# Changing an antibody Fv against a lobster HMG-box protein

Target, putative HMG-box domain-containing protein 2 from Homarus americanus (possibly a single domain): MKTVTPKQLSTMKRLKKDIRQKKERRYENKRGRLEKEEHGKPRAPGNAFFLFWMSLDQGELRRKEFLKEAARKWSSLGEEDQRPFFERADKLREQYFGELKEWEAQMAKAGNFHLIRPQHRVVYKLFQVQQDNQQED

Starting Fv: VH: QVQLQQSGAELVKPGASVKISCKASGVTRSVNIYNWVKQRPGKGLEWIGQINRAVGAANYNGKFKGKATLTADKSSSTAYMQLSSLSSEDSAVYFCARIERFGFAKVLLYWGQGTSVTVSS VL: DIQMTQTTSSLSASLGDRVTISCRASQDIVQQLNWYQQKPDGTVKLLIYYAKQLESGVPSRFSGSGSGTDYSLTISNLEQEDIATYFCQQSYSSLTTFGGGTKLEIK

The two are predicted to dock like this:
């Protein structure tokens, strides 16, 4: 029966700790995303290539093969054929940020500041204070 | 699977109010946003508004501001729409529907069975 | 407001036919377009989202196409269960709007 050396035991304990910490971090990130989804947070659109990829027919291809074919076709397009996808991506991005701004205002009004992008929390708190003062007689 | 059950048909007089309920069952992880849609006989679908049940925030089609009031019960999976000052133009089937997000796309994935409101003059 | 126009309000076809239902938006909606089916009993279900993506459980004889302002729904090999009214919907604007619907009947 082989015994574990002190060095081997220390290494095993460290590896188990690293795995647990990584798992805990993934859980915390998942929980945060689920809360935002439950509160109706808008999702960011894809980039120009993603929109091109979504326009293609996957047919019988497996996902990996489909992505390779889409990338090949994208690379073979001239600038004029790619331009509509960049323009669409820009329009969707502008719409997304408008929706996100409205959603964050709703979250701030409800006191859910932890759901708002950190760099914007101060602005929304200041805006809320101004709004309350304007509603006073 | 989410299922939406709406309250039963309403026969009401002009000038009255009615409150339609939409109760969800089988809810798991999905978005807490309920939409309301009007369909007059032989006509298309018209969006009334939506309510975010998580925070009670409502957004309205301007045509229905003052006509419809959207509320939700935080302790249950129930959304409500009250229609006020009813007239014959308000006679319709009213649907509730719940949003789902497929990537960044927004869809009305789950629909109630509809509630018929008849305003008799 | 974004107006959605389905110029064909009623359509008759035979079993096995291929039919195409058109939908036009008053402005570019960047493929933020959904198709819904309303059965004669009034029940509504999602068929296609994001212009071309088929919802789970929807038969592959349904397909969507289009971009910009012009979109279409195609039903190949028409079946009896496809008797319904079909609505397009834009979800690009926060004020979502629907087309007037296209009622499909089978001869």
């Amino acid at each position: 029966m082989k015994t574990v050396t002190p060095k081997q035991l220390s290494t095993m304990k460290r590896l188990k700790k690293d795995i647990r910490q990584k798992k805990e971090r993934r859980y915390e990130n998942k929980r945060g995303r689920l809360e935002k989804e439950e509160h109706g947070k808008p999702r960011a659109p894809g980039n120009a290539f993603f929109l091109f990829w979504m326009s293609l027919d996957q047919g019988e291809l497996r996902r990996k093969e489909f992505l390779k074919e889409a990338a090949r076709k994208w690379s073979s397009l001239g600038e004029e054929d790619q331009r509509p996808f960049f323009e669409r991506a820009d329009k969707l991005r502008e719409q997304y940020f408008g929706e996100l701004k409205e959603w964050e205002a709703q979250m701030a009004k409800a006191g859910n500041f932890h759901l708002i992008r950190p760099q914007h929390r101060v602005v929304y708190k200041l805006f809320q204070v101004q709004q309350d003062n304007q509603q006073e007689d | 699977q989410v299922q939406l059950q709406q309250s039963g048909a309403e026969l009401v007089k002009p000038g009255a109010s009615v409150k339609i309920s939409c109760k969800a069952s089988g809810v798991t992880r999905s978005v807490n946003i309920y939409n309301w849609v009007k369909q007059r006989p032989g006509k298309g679908l018209e969006w009334i508004g939506q309510i975010n049940r998580a925070v009670g925030a409502a957004n309205y089609n301007g045509k229905f501001k003052g006509k419809a009031t959207l509320t939700a019960d935080k302790s249950s999976s129930t959304a409500y729409m009250q229609l006020s000052s009813l007239s014959s133009e308000d006679s319709a089937v009213y649907f509730c529907a719940r949003i789902e997000r497929f990537g960044f796309a927004k869809v009305l994935l789950y629909w109630g069975q509809g509630t018929s409101v008849t305003v008799s003059s | 407001d974004i107006q959605m126009t389905q110029t064909t309000s009623s359509l008759s076809a035979s079993l096995g036919d291929r039919v195409t239902i058109s939908c036009r938006a008053s402005q570019d909606i960047v493929q933020q377009l959904n198709w819904y089916q309303q059965k004669p009993d009034g029940t509504v279900k999602l068929l296609i989202y994001y212009a071309k993506q088929l919802e789970s459980g929807v038969p592959s004889r349904f397909s969507g196409s289009g971009s910009g302002t012009d979109y279409s729904l195609t039903i190949s090999n028409l079946e009896q269960e496809d008797i319904a009214t079909y609505f397009c919907q834009q979800s690009y604007s926060s004020l979502t709007t629907f087309g007037g619907g296209t009622k499909l009947e089978i001869k």

The site spans a target loop from Gly40 to Gly46 and helical surfaces that include Glu38, His39, Phe50, Leu51, Met54 and several residues between Arg88 and Ala110. Binder residues carry VH or VL, and all others belong to the target. Numbering runs sequentially along each chain rather than following an antibody scheme.

Every structure and binding outcome here is computed, not measured. Each design modifies the incumbent, the best sequence so far, and is compared with it.

## Design 1

Does VL D28T give the target a stronger partner than the incumbent?

Prediction: No, a far weaker one. VL Asp28, in CDR-L1, forms a salt bridge with Lys91. Threonine is neutral and branched, and no reliable binding pose emerges with it. Aspartate's shape and charge probably suit this spot beside a lysine, so the starting sequence stays.

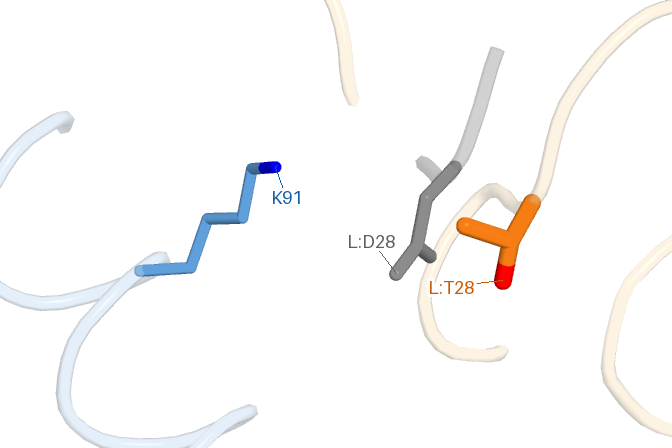
VL D28T near Lys91, with the old side chain gray, the new one orange and target residues blue. Each close-up shows one of several predicted models, with close polar atoms joined by dashes; a bond that most other predictions lack is treated as absent in the text.

## Design 2

Is VL Q53K a gain-of-affinity change?

Prediction: Yes, affinity improves. In CDR-L2, VL Gln53 lies against Met54 and hydrogen-bonds to its backbone. Lysine, also long with a hydrogen-bond donor at its tip, does both as well, so the contacts leave the gain unexplained. This design becomes the incumbent.

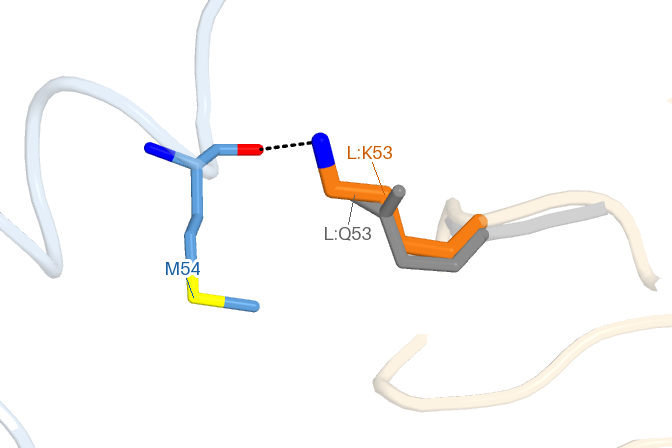
VL Q53K beside Met54.

## Design 3

Does VH N59R + VL D28V + VL V30T strengthen the binder's hold?

Prediction: No, binding gets much weaker. In CDR-H2, VH Asn59 hydrogen-bonds to Gln106, whereas arginine only grazes Glu102. VL Val28 cannot pair with Lys91 and finds no lasting contact. VL Val30 rests against Arg88, Lys91 and Leu92, but the more polar threonine keeps only Arg88. Elsewhere, VH Arg29 loses its salt bridge to Glu38 and VL Tyr92 leaves Leu92. No single change can take the blame.

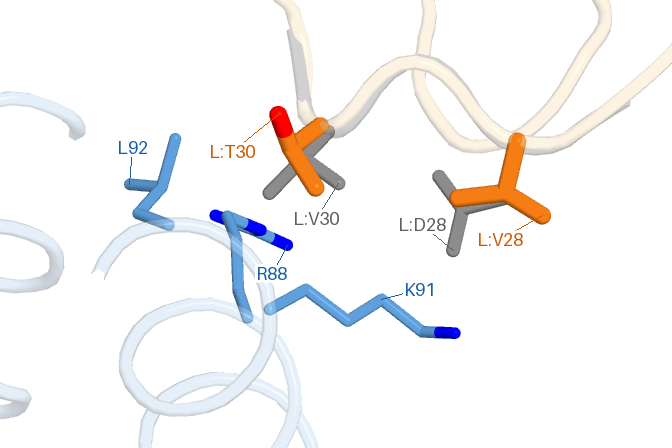
VL V30T + VL D28V near Arg88, Lys91 and Leu92.

## Design 4

Where does VH N59D + VL Y50S + VL Y92D belong: stronger binder, weaker binder or no change?

Prediction: Much weaker binder, with no dependable pose. In the incumbent, VL Tyr50 covers Met54, while VL Tyr92 of CDR-L3 covers Leu92 and bonds to Gln95 through its backbone. Small polar replacements plausibly leave those hydrophobic residues exposed. Aspartate at VH 59 also removes the amide that bonds to Gln106.

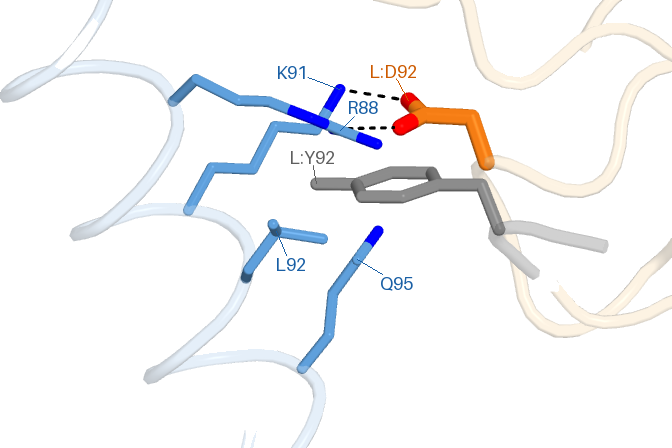
VL Y92D near Arg88, Lys91, Leu92 and Gln95.

## Design 5

Would VH R29K + VL Y50R + VL S94A make a stronger partner for the target?

Prediction: No, a roughly equivalent one. In CDR-H1, VH Lys29 fails to keep arginine's packing and salt bridge with Glu38. VL Arg50 only brushes Met54, and VL 94 stays peripheral, near Gln95, as serine or alanine. The lost contacts seem dispensable in this combination, but the incumbent stays.

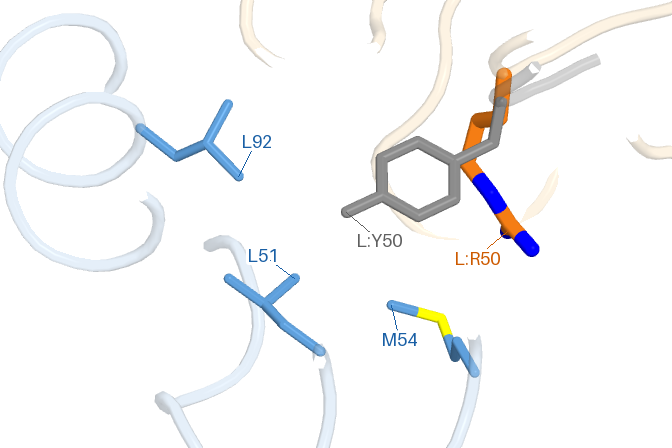
VL Y50R near Leu51, Met54 and Leu92.

## Design 6

Does affinity rise with VH I33F + VL Q32Y + VL K52Y?

Prediction: No, it falls sharply, and no credible complex appears. Beforehand, VH Ile33 sits against Gly40, VL Gln32 sits against Leu92, and VL Lys52 skims Ser55. All three become aromatic, so crowding at the two closer contacts is a reasonable guess.

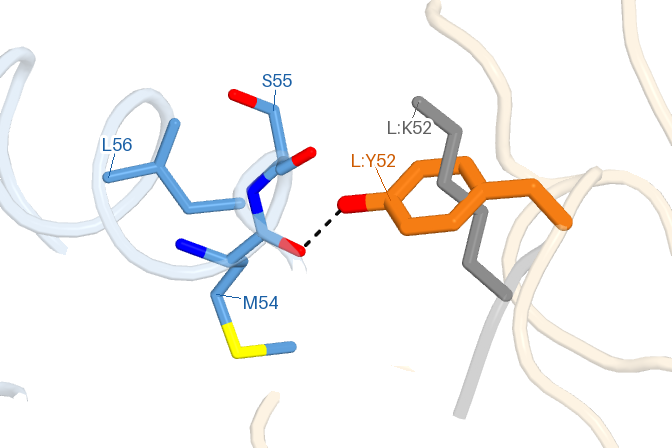
VL K52Y near Met54, Ser55 and Leu56.

## Design 7

Does the binder grip more firmly with VH F102M + VH F104L + VL Y50K?

Prediction: No, its grip is far weaker. VH Phe104, in CDR-H3, nestles among Pro45, Phe50, Leu51, Met54 and Leu92. Leucine makes no stable contact there, and VL Lys50 loses Met54. VH 102 remains marginal to Arg43. Also gone are the salt bridge from VH Lys106 to Glu99 and the hydrogen bonds from VH Gly103 to Arg43 and from VL Lys53 to Met54. Removing two rings from one hydrophobic patch may unseat the binder, although neither change is isolated.

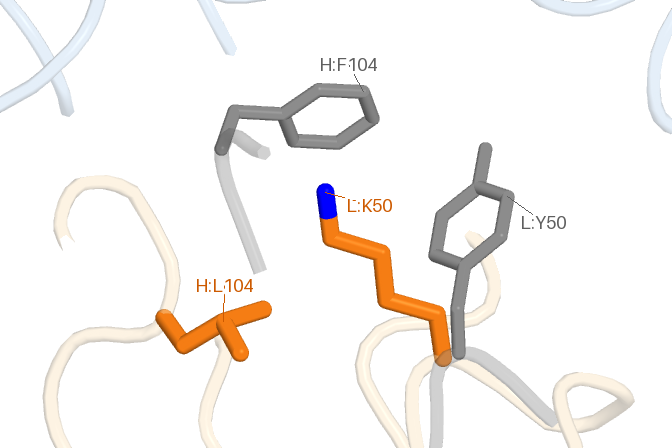
VH F104L + VL Y50K, with the old binder laid onto the new pose and no target residue close enough to draw.

## Design 8

Which bin fits VL Y92M: stronger, weaker or no change?

Prediction: Weaker binder. Methionine keeps the packing on Leu92 and the backbone bond to Gln95, and even reaches Lys91. However, VH Phe104 loses Leu51 and Leu92, and VH Arg101 loses its backbone bond to Arg43. The tyrosine may help position CDR-H3 in a way that a flexible side chain cannot.

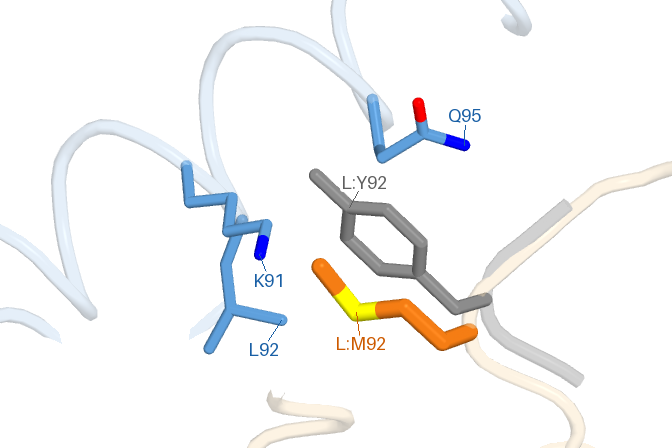
VL Y92M near Lys91, Leu92 and Gln95.

## Design 9

Does the target gain a stronger partner from VH F104Y?

Prediction: No, a comparable one. Tyrosine keeps Pro45 and Leu92 but exchanges Phe50, Leu51 and Met54 for Arg43 and Ala44. Its hydroxyl may favor the more polar loop, with the ring still supplying enough packing. Phenylalanine is retained.

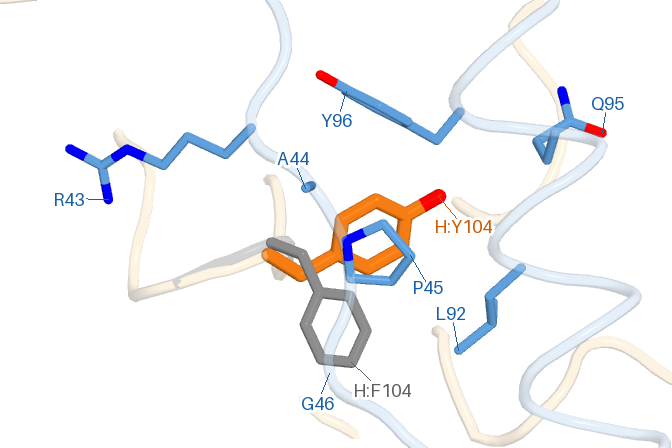
VH F104Y among Arg43, Ala44, Pro45, Leu92 and Gln95.

## Design 10

Is VH N52E + VH A54Y + VL Q31Y a gain-of-affinity combination?

Prediction: No, it reduces affinity. In CDR-H2, VH Asn52 hydrogen-bonds to the His39 backbone, while glutamate, lacking the amide donor, merely leans on that residue. VH Tyr54 adds Glu38 to alanine's His39 contact, and VL 31 shifts from grazing Arg88 to resting on Met54.

VH Asn32 gains a backbone bond with Glu38, but VH Phe104 loses Leu51 and Leu92. VH Arg101 picks up Gly40, yet loses its backbone bond to Arg43 and sits near that residue's like charge. These costs apparently outweigh the new contacts.

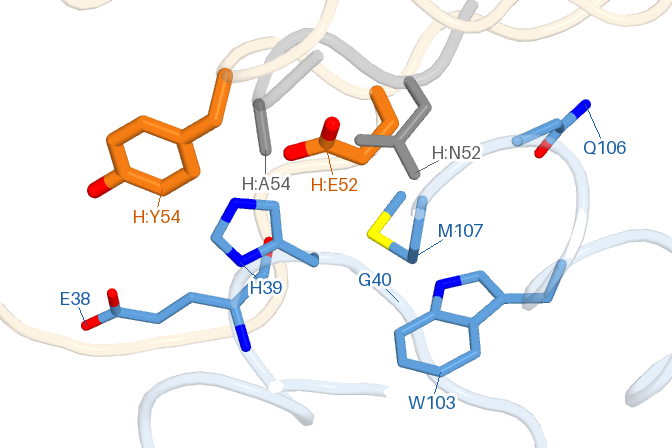
VH N52E + VH A54Y near Glu38, His39 and Gly40.

## Design 11

Does VH R29N + VH R101D + VL Q32E tighten binding?

Prediction: No, binding weakens greatly, leaving no trustworthy pose. In the incumbent, VH Arg101 hydrogen-bonds to the backbones of Gly40 and Lys41 and lies along Arg43. Aspartate is probably too short for that role, and its charge ill suits backbone carbonyls. The other changes remove the salt bridge to Glu38 and put a charge where VL Gln32 meets Leu92, so the cause may be shared.

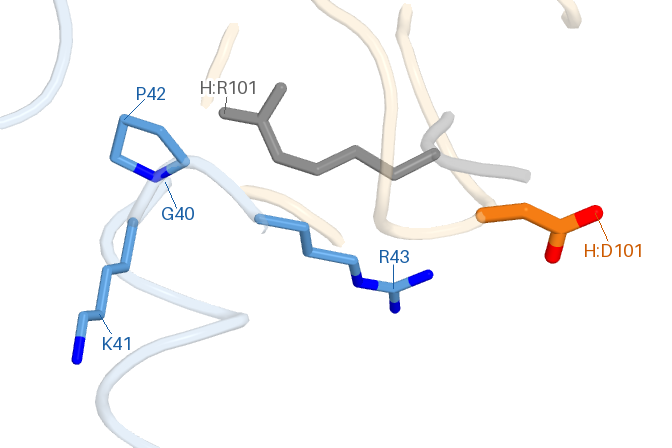
VH R101D near Gly40, Lys41, Pro42 and Arg43, with the variant laid onto the earlier design's pose.

## Design 12

Stronger, weaker or no change: where does VH A57Y + VH K106G + VL S93G fall?

Prediction: Much weaker binder, without a convincing pose. VH Ala57 fits against Gln106, where tyrosine may be too bulky. Glycine at VH 106 deletes the salt bridge to Glu99. VL Ser93 hardly reaches Gln95, but both new glycines could loosen their loops.

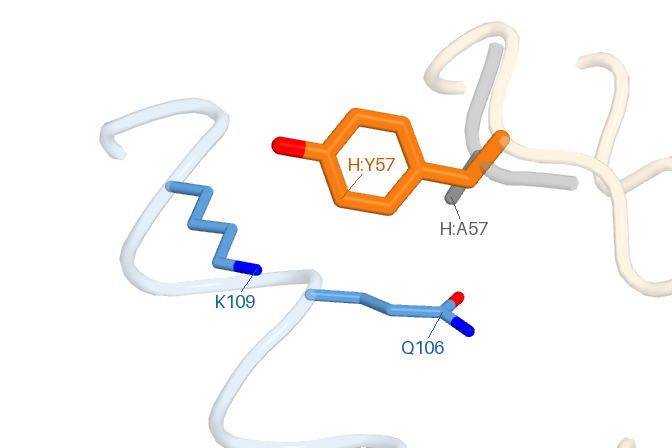
VH A57Y near Gln106 and Lys109.

## Design 13

Is VH N52L + VH R101D + VL D28E a stronger partner than the incumbent?

Prediction: No, a far weaker one, and its pose is unresolved. Leucine cannot make VH Asn52's side-chain bond to His39, and VH Asp101 again removes the arginine that holds the loop backbone. VL Glu28 preserves the charge that pairs with Lys91 but lengthens its reach, an effect we cannot judge in this company.

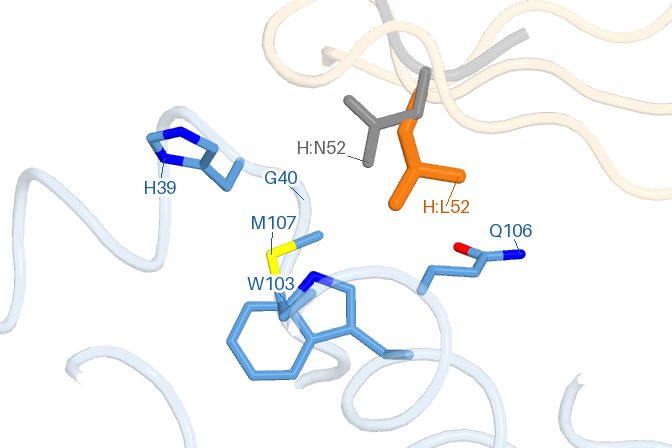
VH N52L near His39, Gly40 and Trp103.

## Design 14

Does VH A54L + VL V30A + VL K52N bring a gain in affinity?

Prediction: Yes, affinity improves. VH Leu54 touches Glu38 as well as His39. VL Ala30 keeps only Leu92 from valine's contacts, and VL Asn52 gives up a faint touch on Ser55. VH Asn32 gains a backbone bond with Glu38, while VH Arg101 settles against Lys41 and Pro42.

VH Gly103 loses its bond to Arg43, VL Tyr92 leaves Leu92, and VL Asp28 still touches Lys91 but without the salt bridge. Closer seating on the loop may outweigh those losses, though no change earns the credit alone. All three pass into the new incumbent.

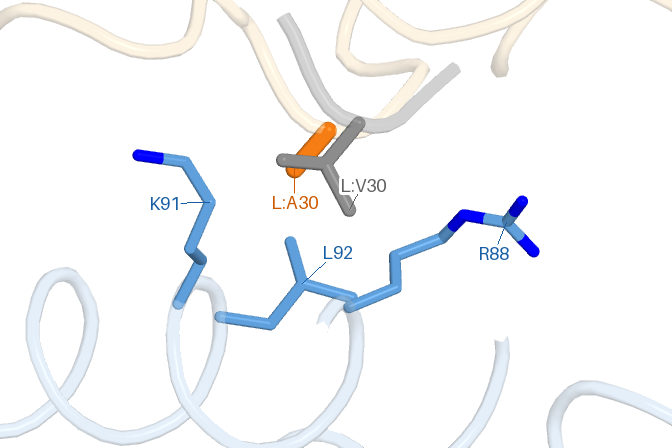
VL V30A near Arg88, Lys91 and Leu92.

## Design 15

Does VH S30G + VH V31T + VH R101Y strengthen the hold on the target?

Prediction: No, binding stays roughly where it was. VH Tyr101 lies against Pro42 and Arg43 but lacks arginine's hydrogen bonds to the loop and the salt bridge it now makes with Glu99. In CDR-H1, VH Gly30 remains marginal near Glu38, while VH Thr31 and VH Ile33 settle on Gly40. VH Phe104 gains Arg43, and a bond to Gln95 now comes from the VL Tyr92 backbone instead of VL Gln32. Packing may compensate for the lost polar contacts. The incumbent stays.

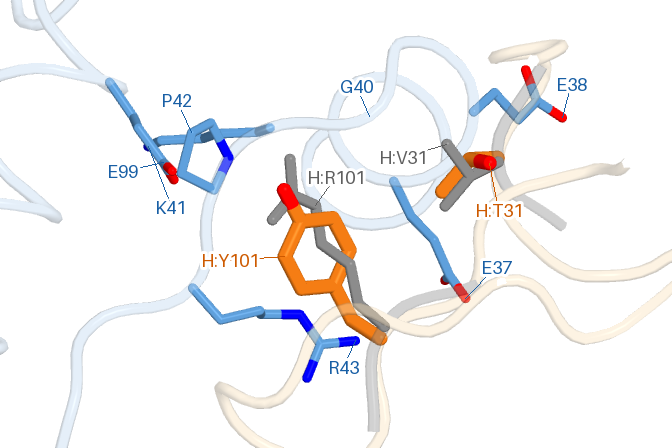
VH R101Y + VH V31T near Glu38, Gly40, Pro42, Arg43 and Glu99.

## What this target wants

The best overall is design 14, carrying VH A54L + VL V30A + VL K52N + VL Q53K. It is predicted to bind better than the start, with a confidently modelled interface.

Final Fv: VH: QVQLQQSGAELVKPGASVKISCKASGVTRSVNIYNWVKQRPGKGLEWIGQINRLVGAANYNGKFKGKATLTADKSSSTAYMQLSSLSSEDSAVYFCARIERFGFAKVLLYWGQGTSVTVSS VL: DIQMTQTTSSLSASLGDRVTISCRASQDIAQQLNWYQQKPDGTVKLLIYYANKLESGVPSRFSGSGSGTDYSLTISNLEQEDIATYFCQQSYSSLTTFGGGTKLEIK

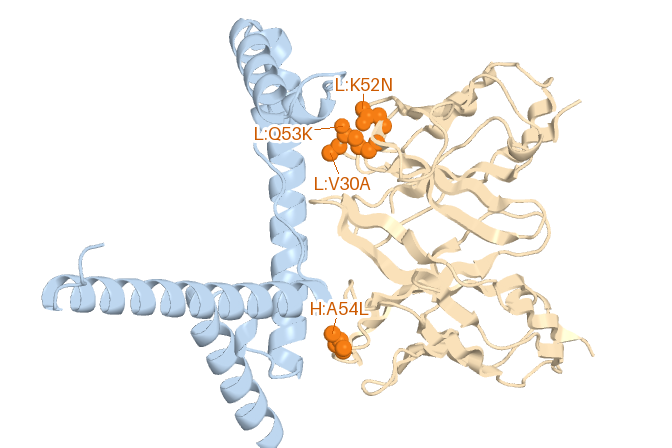
The whole final complex, with the target pale blue, the binder pale orange and side chains that differ from the start as orange spheres.

The predictions favor an aromatic ring at VH 104, phenylalanine or tyrosine, on the patch around Pro45 and Leu92. At VH 101 they favor a large side chain along the Gly40 to Arg43 loop: arginine, or tyrosine with accompanying CDR-H1 changes. Single changes support lysine over glutamine at VL 53, tyrosine over methionine at VL 92, and aspartate over threonine at VL 28, although that aspartate's salt bridge appears dispensable.

Evidence from combinations is less certain. It favors keeping VH Asn52 for the His39 backbone, VH Asn59 for Gln106 and VH Lys106 for Glu99, and adopting VH Leu54 together with VL Ala30 and VL Asn52. It argues against aspartate at VH 101, stripping several rings from the hydrophobic surface, and adding bulky aromatics at close contacts such as VH 33, VH 57 and VL 32.